# Designing a minibinder for a kinesin light chain

The target is a kinesin light chain from Rotaria, possibly a single domain of it: MGDYSKSLEFYEKSIKIKETSLPPNHPNLAISYGNIGQVYDNMGNYSKALSFLEKALAIQQKTLLPSHPHIKETMRRINNVKKV

The starting binder is: SNEIKEKLFEEMAEIAKKLIKESPSIKDADDKYIEEAEKAIKKYKLDADDYEKLAMIFILAVLEHRSQ

In silico complex, binder last:
């Protein structure tokens, strides 16, 4: 349990709201998943970091061209988390 | 409307910094910060993006505090 666990729950609550109110592959969801993935990576929770970063990548691969900079950056972050 | 939200987020960042400095622990500061964030959400009818920003403000303040 982290020191700022309520703020994390608050952030995850916002994602749940978006998941129920936005279309399933909405780009805003990919952004939110990428951001919380980065937070978990900074905390050292690599399992959750990967889970959220892979959700971001899945949306991006369905909605963006394969060469899109956002796909490249998300893959870079996933690879960095896996190295640890 | 954008100016009102910008001022709110500036105030919340100041509240986060104050709570981190004055509270007996980061957990206590986190609890108090979220109470203030919930009040802001009800008062201003904030959306999910605003929720995320309010949460991120505190998390970033903690990370900055620890880097000092």
């Amino acid at each position: 349990m982290g020191d700022y666990s309520k703020s994390l729950e608050f952030y995850e609550k916002s994602i749940k709201i978006k998941e129920t109110s936005l279309p399933p592959n909405h780009p805003n969801l990919a952004i939110s998943y990428g951001n919380i993935g980065q937070v978990y990576d900074n905390m050292g929770n690599y399992s959750k970091a990967l889970s959220f970063l892979e959700k971001a990548l899945a949306i991006q691969q369905k909605t963006l061209l394969p060469s899109h900079p956002h796909i490249k950056e998300t893959m870079r972050r996933i690879n960095n988390v896996k190295k640890v | 409307s954008n100016e009102i939200k910008e001022k709110l987020f500036e105030e919340m960042a100041e509240i986060a910094k104050k709570l981190i400095k004055e509270s007996p622990s980061i957990k206590d500061a986190d609890d108090k910060y979220i109470e203030e964030a919930e009040k802001a959400i009800k008062k201003y009818k904030l959306d999910a993006d605003d929720y995320e920003k309010l949460a991120m403000i505190f998390i970033l303040a903690v990370l900055e505090h620890r880097s000092q």

All structures and effects on binding here are a model's predictions, plausible estimates rather than measurements.

## Trial 1

The starting design is the first baseline. Binder I34, in helix 2, lies against target K6, S7 and F10, while L63, in helix 3, grazes target Y4 and N42. True or false: relative to the baseline, I34Y/L63F would favor binding?

False; it is predicted to disfavor binding. Y34 keeps K6 and F10 but loses S7, and F63 rests on N42. A ring may fit position 34 less neatly than isoleucine, though either substitution could be responsible.

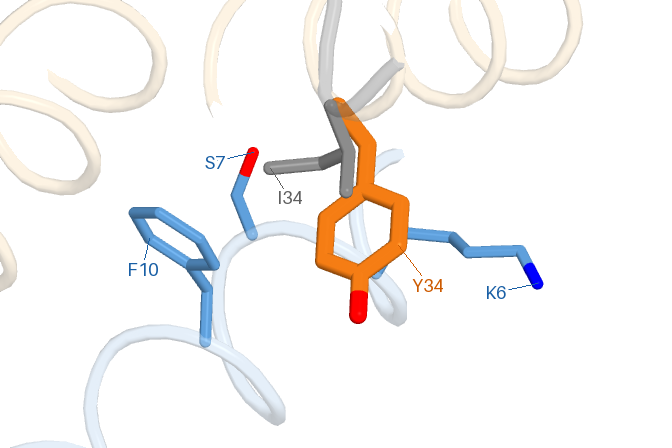
I34Y beside target K6, S7 and F10, with the old side chain gray, the new one orange and target residues blue. These views use one predicted model apiece and draw its polar contacts as dashes; the text counts only contacts that most of the models share.

## Trial 2

Binder I34 touches target K6, S7 and F10, and M56, in helix 3, reaches target Y11 and V39. Does I34V/M56V raise binding?

It doesn't; predicted binding falls sharply, and the model cannot place the binder reliably. Shortening both side chains may leave hydrophobic gaps, and valine is also a poor helix former.

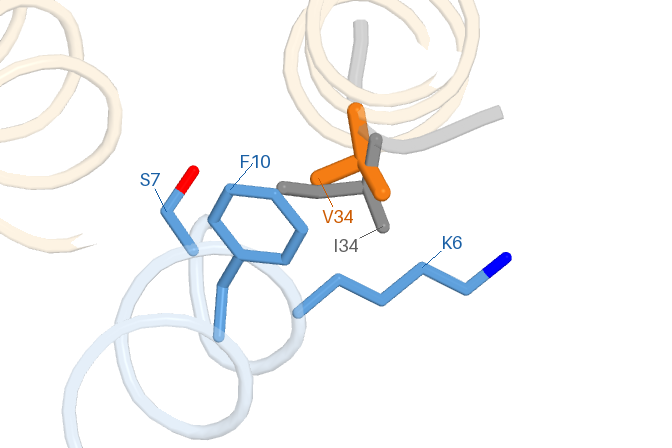
I34V with target K6, S7 and F10.

## Trial 3

Binder A55, in helix 3, nestles against target F10 and Y11. Would A55I make the binder better?

Probably not; it looks far worse, with no dependable binding mode predicted. Alanine's methyl group likely lets the helix approach both rings closely, leaving no room for a branched side chain.

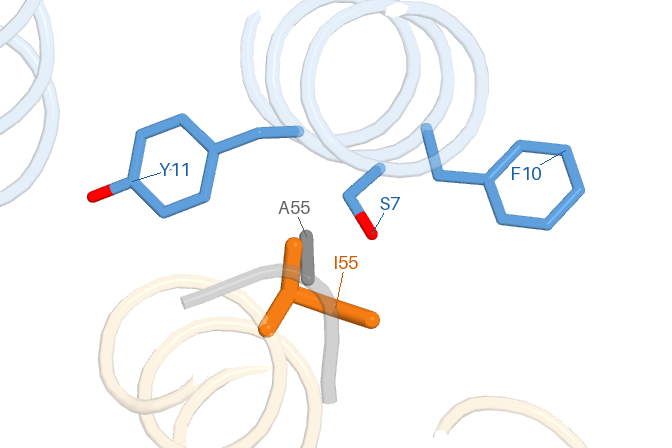
A55I with target S7, F10 and Y11.

## Trial 4

Binder D30, in helix 2, touches target Y4 and K6 and hydrogen-bonds to S7 and the backbone of S5, K6 and S7. Is D30E beneficial, detrimental or neutral?

Strongly detrimental, by prediction: the complex becomes uncertain. Aspartate appears to cap the start of a target helix, accepting hydrogen bonds from exposed backbone NH groups. Glutamate has the same charge, but its extra methylene probably pushes the carboxylate out of position.

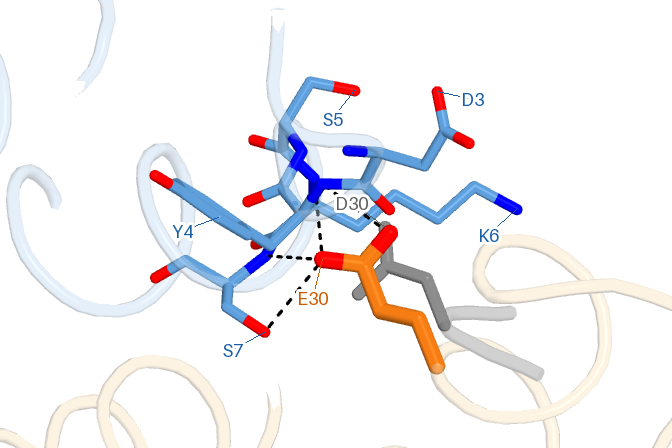
D30E with target D3, Y4, S5, K6 and S7.

## Trial 5

Binder K27, in helix 2, brushes target D3. E52, in helix 3, contacts target Y11, hydrogen-bonds to S14 and S32, and forms a salt bridge with K18. True or false: K27R/E52Q would favor binding?

False; predicted binding is about the same. R27 only skims G2 and D3, and binder Y51 loses target K13. Q52 keeps the contact with Y11 and the bonds to both serines, and now hydrogen-bonds to K18. This suggests an amide can stand in for the acid. The baseline stays.

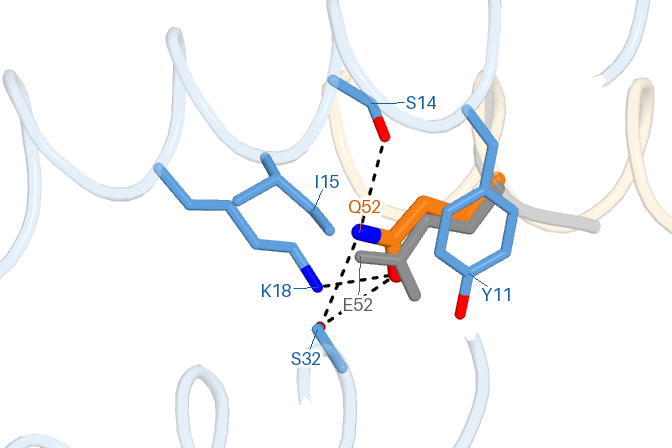
E52Q with target Y11, S14, I15, K18 and S32.

## Trial 6

Binder I59, in helix 3, sits among target Y4, S7, L8 and V39. Does I59V raise binding?

It doesn't; it lowers predicted binding. V59 keeps Y4, L8 and V39 but loses S7. Binder M56 gains target N35, while E38 loses F10, Y51 loses K13, and E52 loses its hydrogen bond to S14. These scattered changes suggest the binder settles differently, at a cost in this design.

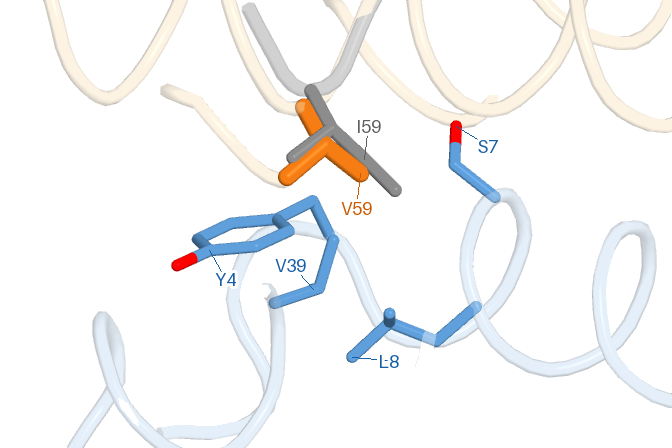
I59V with target Y4, S7, L8 and V39.

## Trial 7

Binder D30 bonds to the backbone of target S5 through S7, and L63 lightly touches target Y4 and N42. Would D30E/L63F make the binder better?

Probably not; it looks far worse, and no reliable complex is predicted. D30E did this alone, so a disrupted cap is explanation enough. Whatever F63 contributes, it does not compensate.

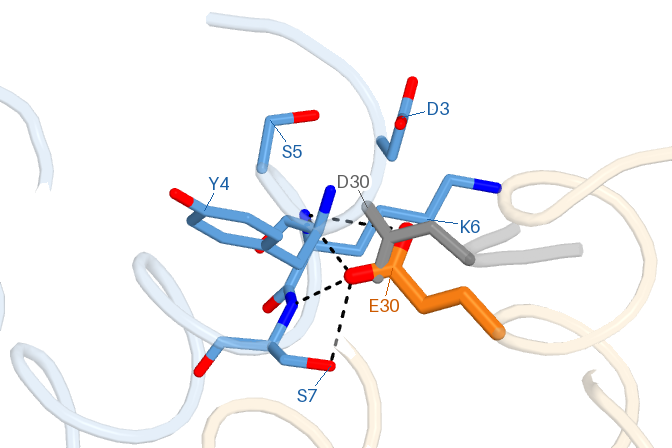
D30E with target D3, Y4, S5, K6 and S7.

## Trial 8

In helix 3, binder A48 meets target I17 and K18, and A55 meets target F10 and Y11. Is A48Q/A55N beneficial, detrimental or neutral?

Strongly detrimental in the model, which finds no convincing placement. Like isoleucine, asparagine may be too large for position 55, and it brings a polar group against the rings. The effect of A48Q cannot be separated out.

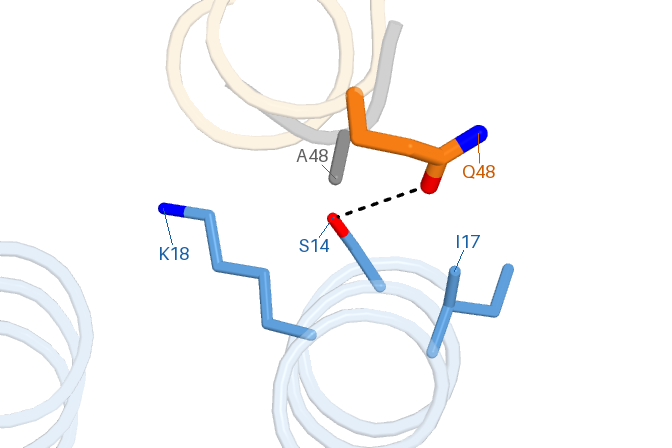
A48Q with target S14, I17 and K18.

## Trial 9

Binder D31, in helix 2, forms a salt bridge with target K6. D49, in helix 3, forms one with target K18 and hydrogen-bonds to N28. True or false: D31A/D49Q would favor binding?

False; binding is predicted to be essentially unaffected, and the baseline stays. A31 still touches K6, Q49 only grazes K18, and binder Y51 loses target K13. The salt bridges and the bond to N28 disappear at little cost, perhaps because water competes for these polar groups anyway.

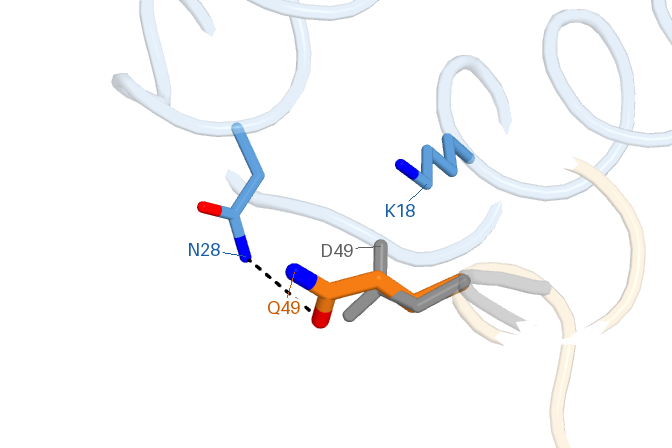
D49Q with target K18 and N28.

## Trial 10

Binder I4, in helix 1, has no lasting target contact. Y51, in helix 3, lies across target F10, K13, S14 and I17. Does I4E/Y51E raise binding?

It does, by prediction, and this becomes the baseline. E4 stays clear of the target, and E51 only brushes F10, S14 and I17. Binder D49, E52 and M56 gain close contact with target K18, S32 and N35, respectively, while A37 loses F10 and E52 loses its hydrogen bond to S14.

The contacts do not clearly explain the gain. Removing the ring may let helix 3 seat better, or added negative charge may suit this lysine-rich surface. Neither substitution can be credited alone.

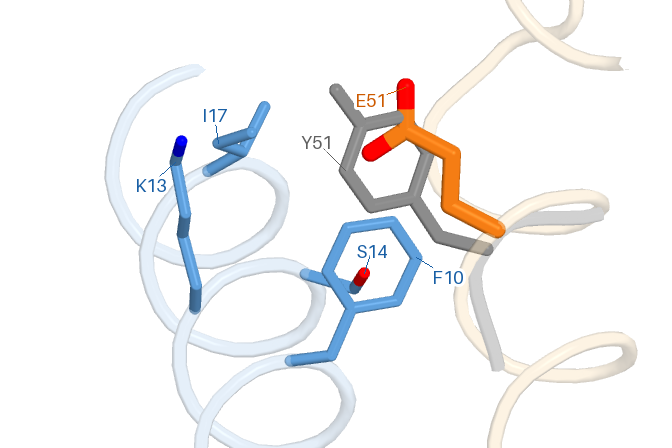
Y51E with target F10, K13, S14 and I17.

## Trial 11

Binder Y33, in helix 2, has slight contact with target S7, and D49 pairs with target K18 and N28. Would Y33G/D49Q make the binder better?

Probably not; it looks far worse, and the predicted complex is unreliable. D49Q was tolerated alongside D31A on the earlier baseline, so suspicion falls on Y33G. Glycine destabilizes helices, and losing the ring could weaken the binder's own fold.

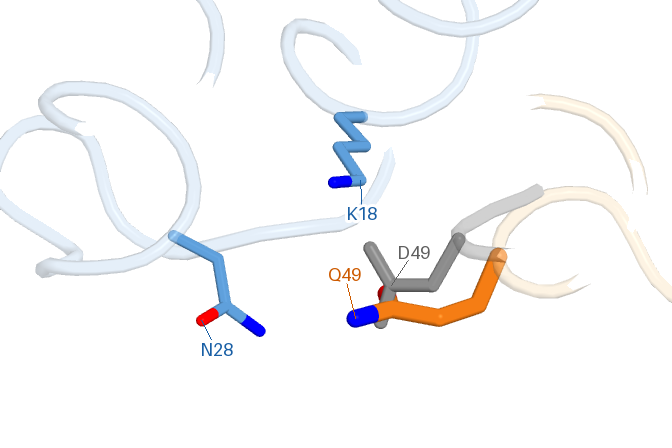
D49Q with target K18 and N28.

## Trial 12

Near the end of helix 3, binder L63 now rests on target N42, and R66 forms a salt bridge with target D3. Is L63M/R66E beneficial, detrimental or neutral?

Beneficial, the model predicts, and both substitutions join the baseline. M63 reaches V39 as well as N42. E66 gives up the salt bridge but touches M1 and hydrogen-bonds to the backbone of G2, and binder I26 also gains G2. Flexible methionine may extend the hydrophobic contact while glutamate holds the target's N-terminal loop, though their shares are unknown.

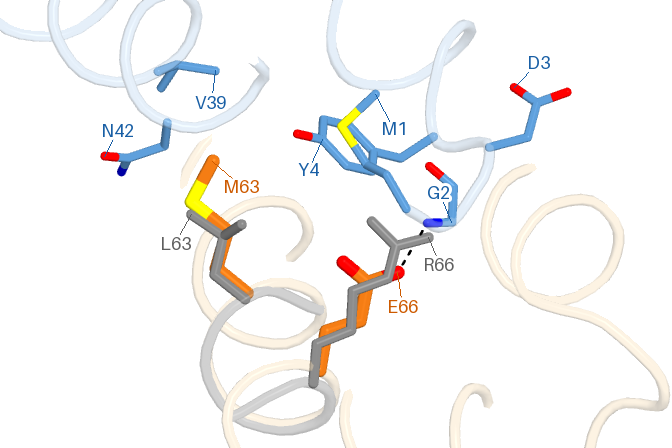
L63M/R66E with target M1, G2, D3, Y4, V39 and N42.

## Trial 13

Binder I59 still contacts target Y4, S7, L8 and V39. True or false: relative to the current baseline, I59V would favor binding?

True in the prediction, and V59 is carried forward. As in trial 6, it loses S7 and keeps the others. This time binder I26 shifts from target D3 to Y4, E52 gains I15 but loses a hydrogen bond to Y11, and E38 again loses F10.

The local contacts cannot explain the reversal. The intervening substitutions, including M63 one turn away and also touching target V39, may change how much bulk fits here.

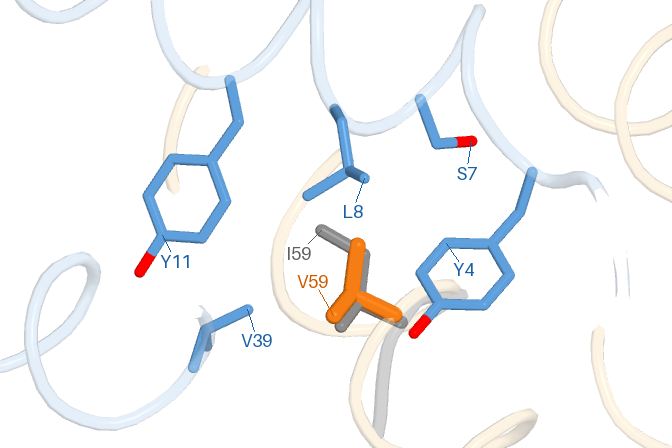
I59V with target Y4, S7, L8, Y11 and V39.

## Trial 14

Binder D30 retains its hydrogen bonds to target S7 and the backbone of S5 through S7. Does D30E raise binding on this baseline?

It doesn't; predicted binding drops steeply, again without a trustworthy complex. Improvements elsewhere do not seem to relax the need for aspartate's exact reach.

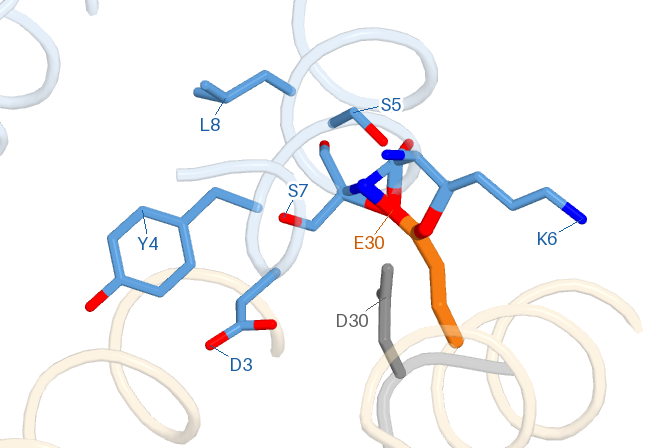
D30E with target D3, Y4, S5, K6, S7 and L8.

## Trial 15

Binder A48 lies against target I17 and K18, and E51 now rests on target F10. Would A48Y/E51K make the binder better?

Probably not; it looks worse in the model. Y48 keeps I17 and K18 and adds S21, while K51 still touches F10, so lost contacts are not the explanation. Lysine may be repelled by target K13 and K18, or the tyrosine may crowd the helix.

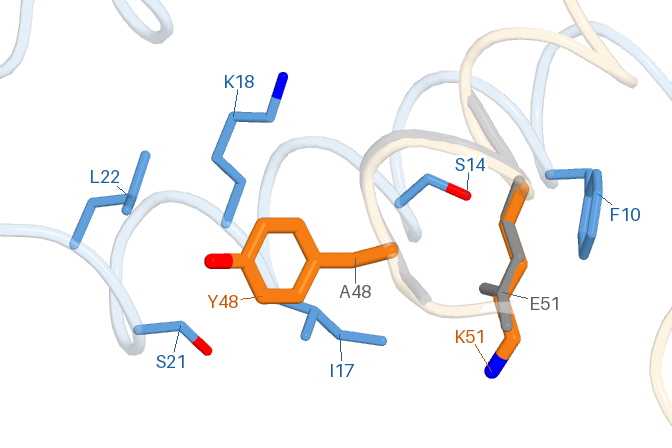
A48Y/E51K with target F10, S14, I17, K18, S21 and L22.

## Trial 16

Binder D31 touches target K6 and forms a salt bridge with it. Is D31N beneficial, detrimental or neutral?

Neutral, as predicted binding hardly moves, so the baseline keeps D31. N31 still touches K6 without the salt bridge. Together with trial 9, this suggests the charge here matters little.

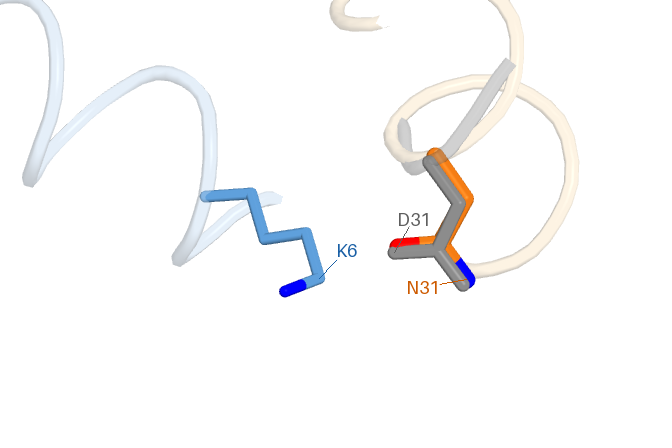
D31N with target K6.

## The resulting design

The best design comes from trial 13 and carries I4E/Y51E/I59V/L63M/R66E. Its interface is modelled with confidence, and it is predicted to bind far better than the start.

Its sequence is: SNEEKEKLFEEMAEIAKKLIKESPSIKDADDKYIEEAEKAIKKYKLDADDEEKLAMIFVLAVMEHESQ

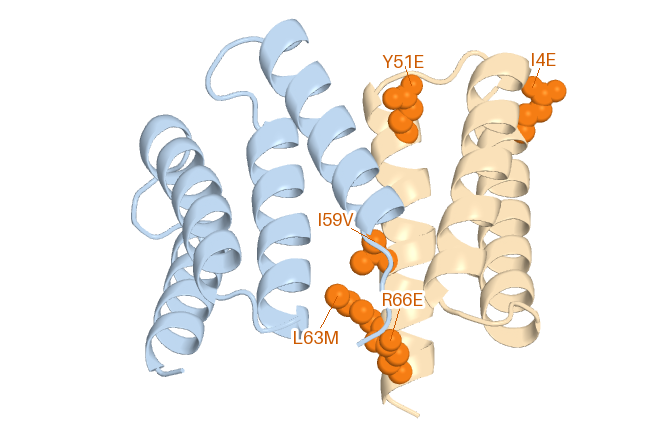
The final complex, with the target pale blue, the binder pale orange and side chains that differ from the start as orange spheres.

## What this target wants

The predictions favor aspartate at binder position 30, capping the target helix at S5 through S7, and a small alanine at 55 against target F10 and Y11. Around these lies a hydrophobic surface: binder I34 and I41 on target F10, M56 on Y11, and F58, V59 and V62 around Y4. Valine at 59 is favored only after the other substitutions are in place.

Binder position 52 suits a polar side chain, acid or amide, that reaches target K18 and S32. Glutamates at 4 and 51 are favored as a pair, as are M63 against target V39 and N42 and E66 at the N-terminal loop. The salt bridges from binder 31 and 49 appear dispensable.

The predictions argue most strongly against lengthening D30 or enlarging A55. They also disfavor I34V/M56V, Y33G/D49Q, I34Y/L63F and A48Y/E51K, although the blame within each pair remains uncertain.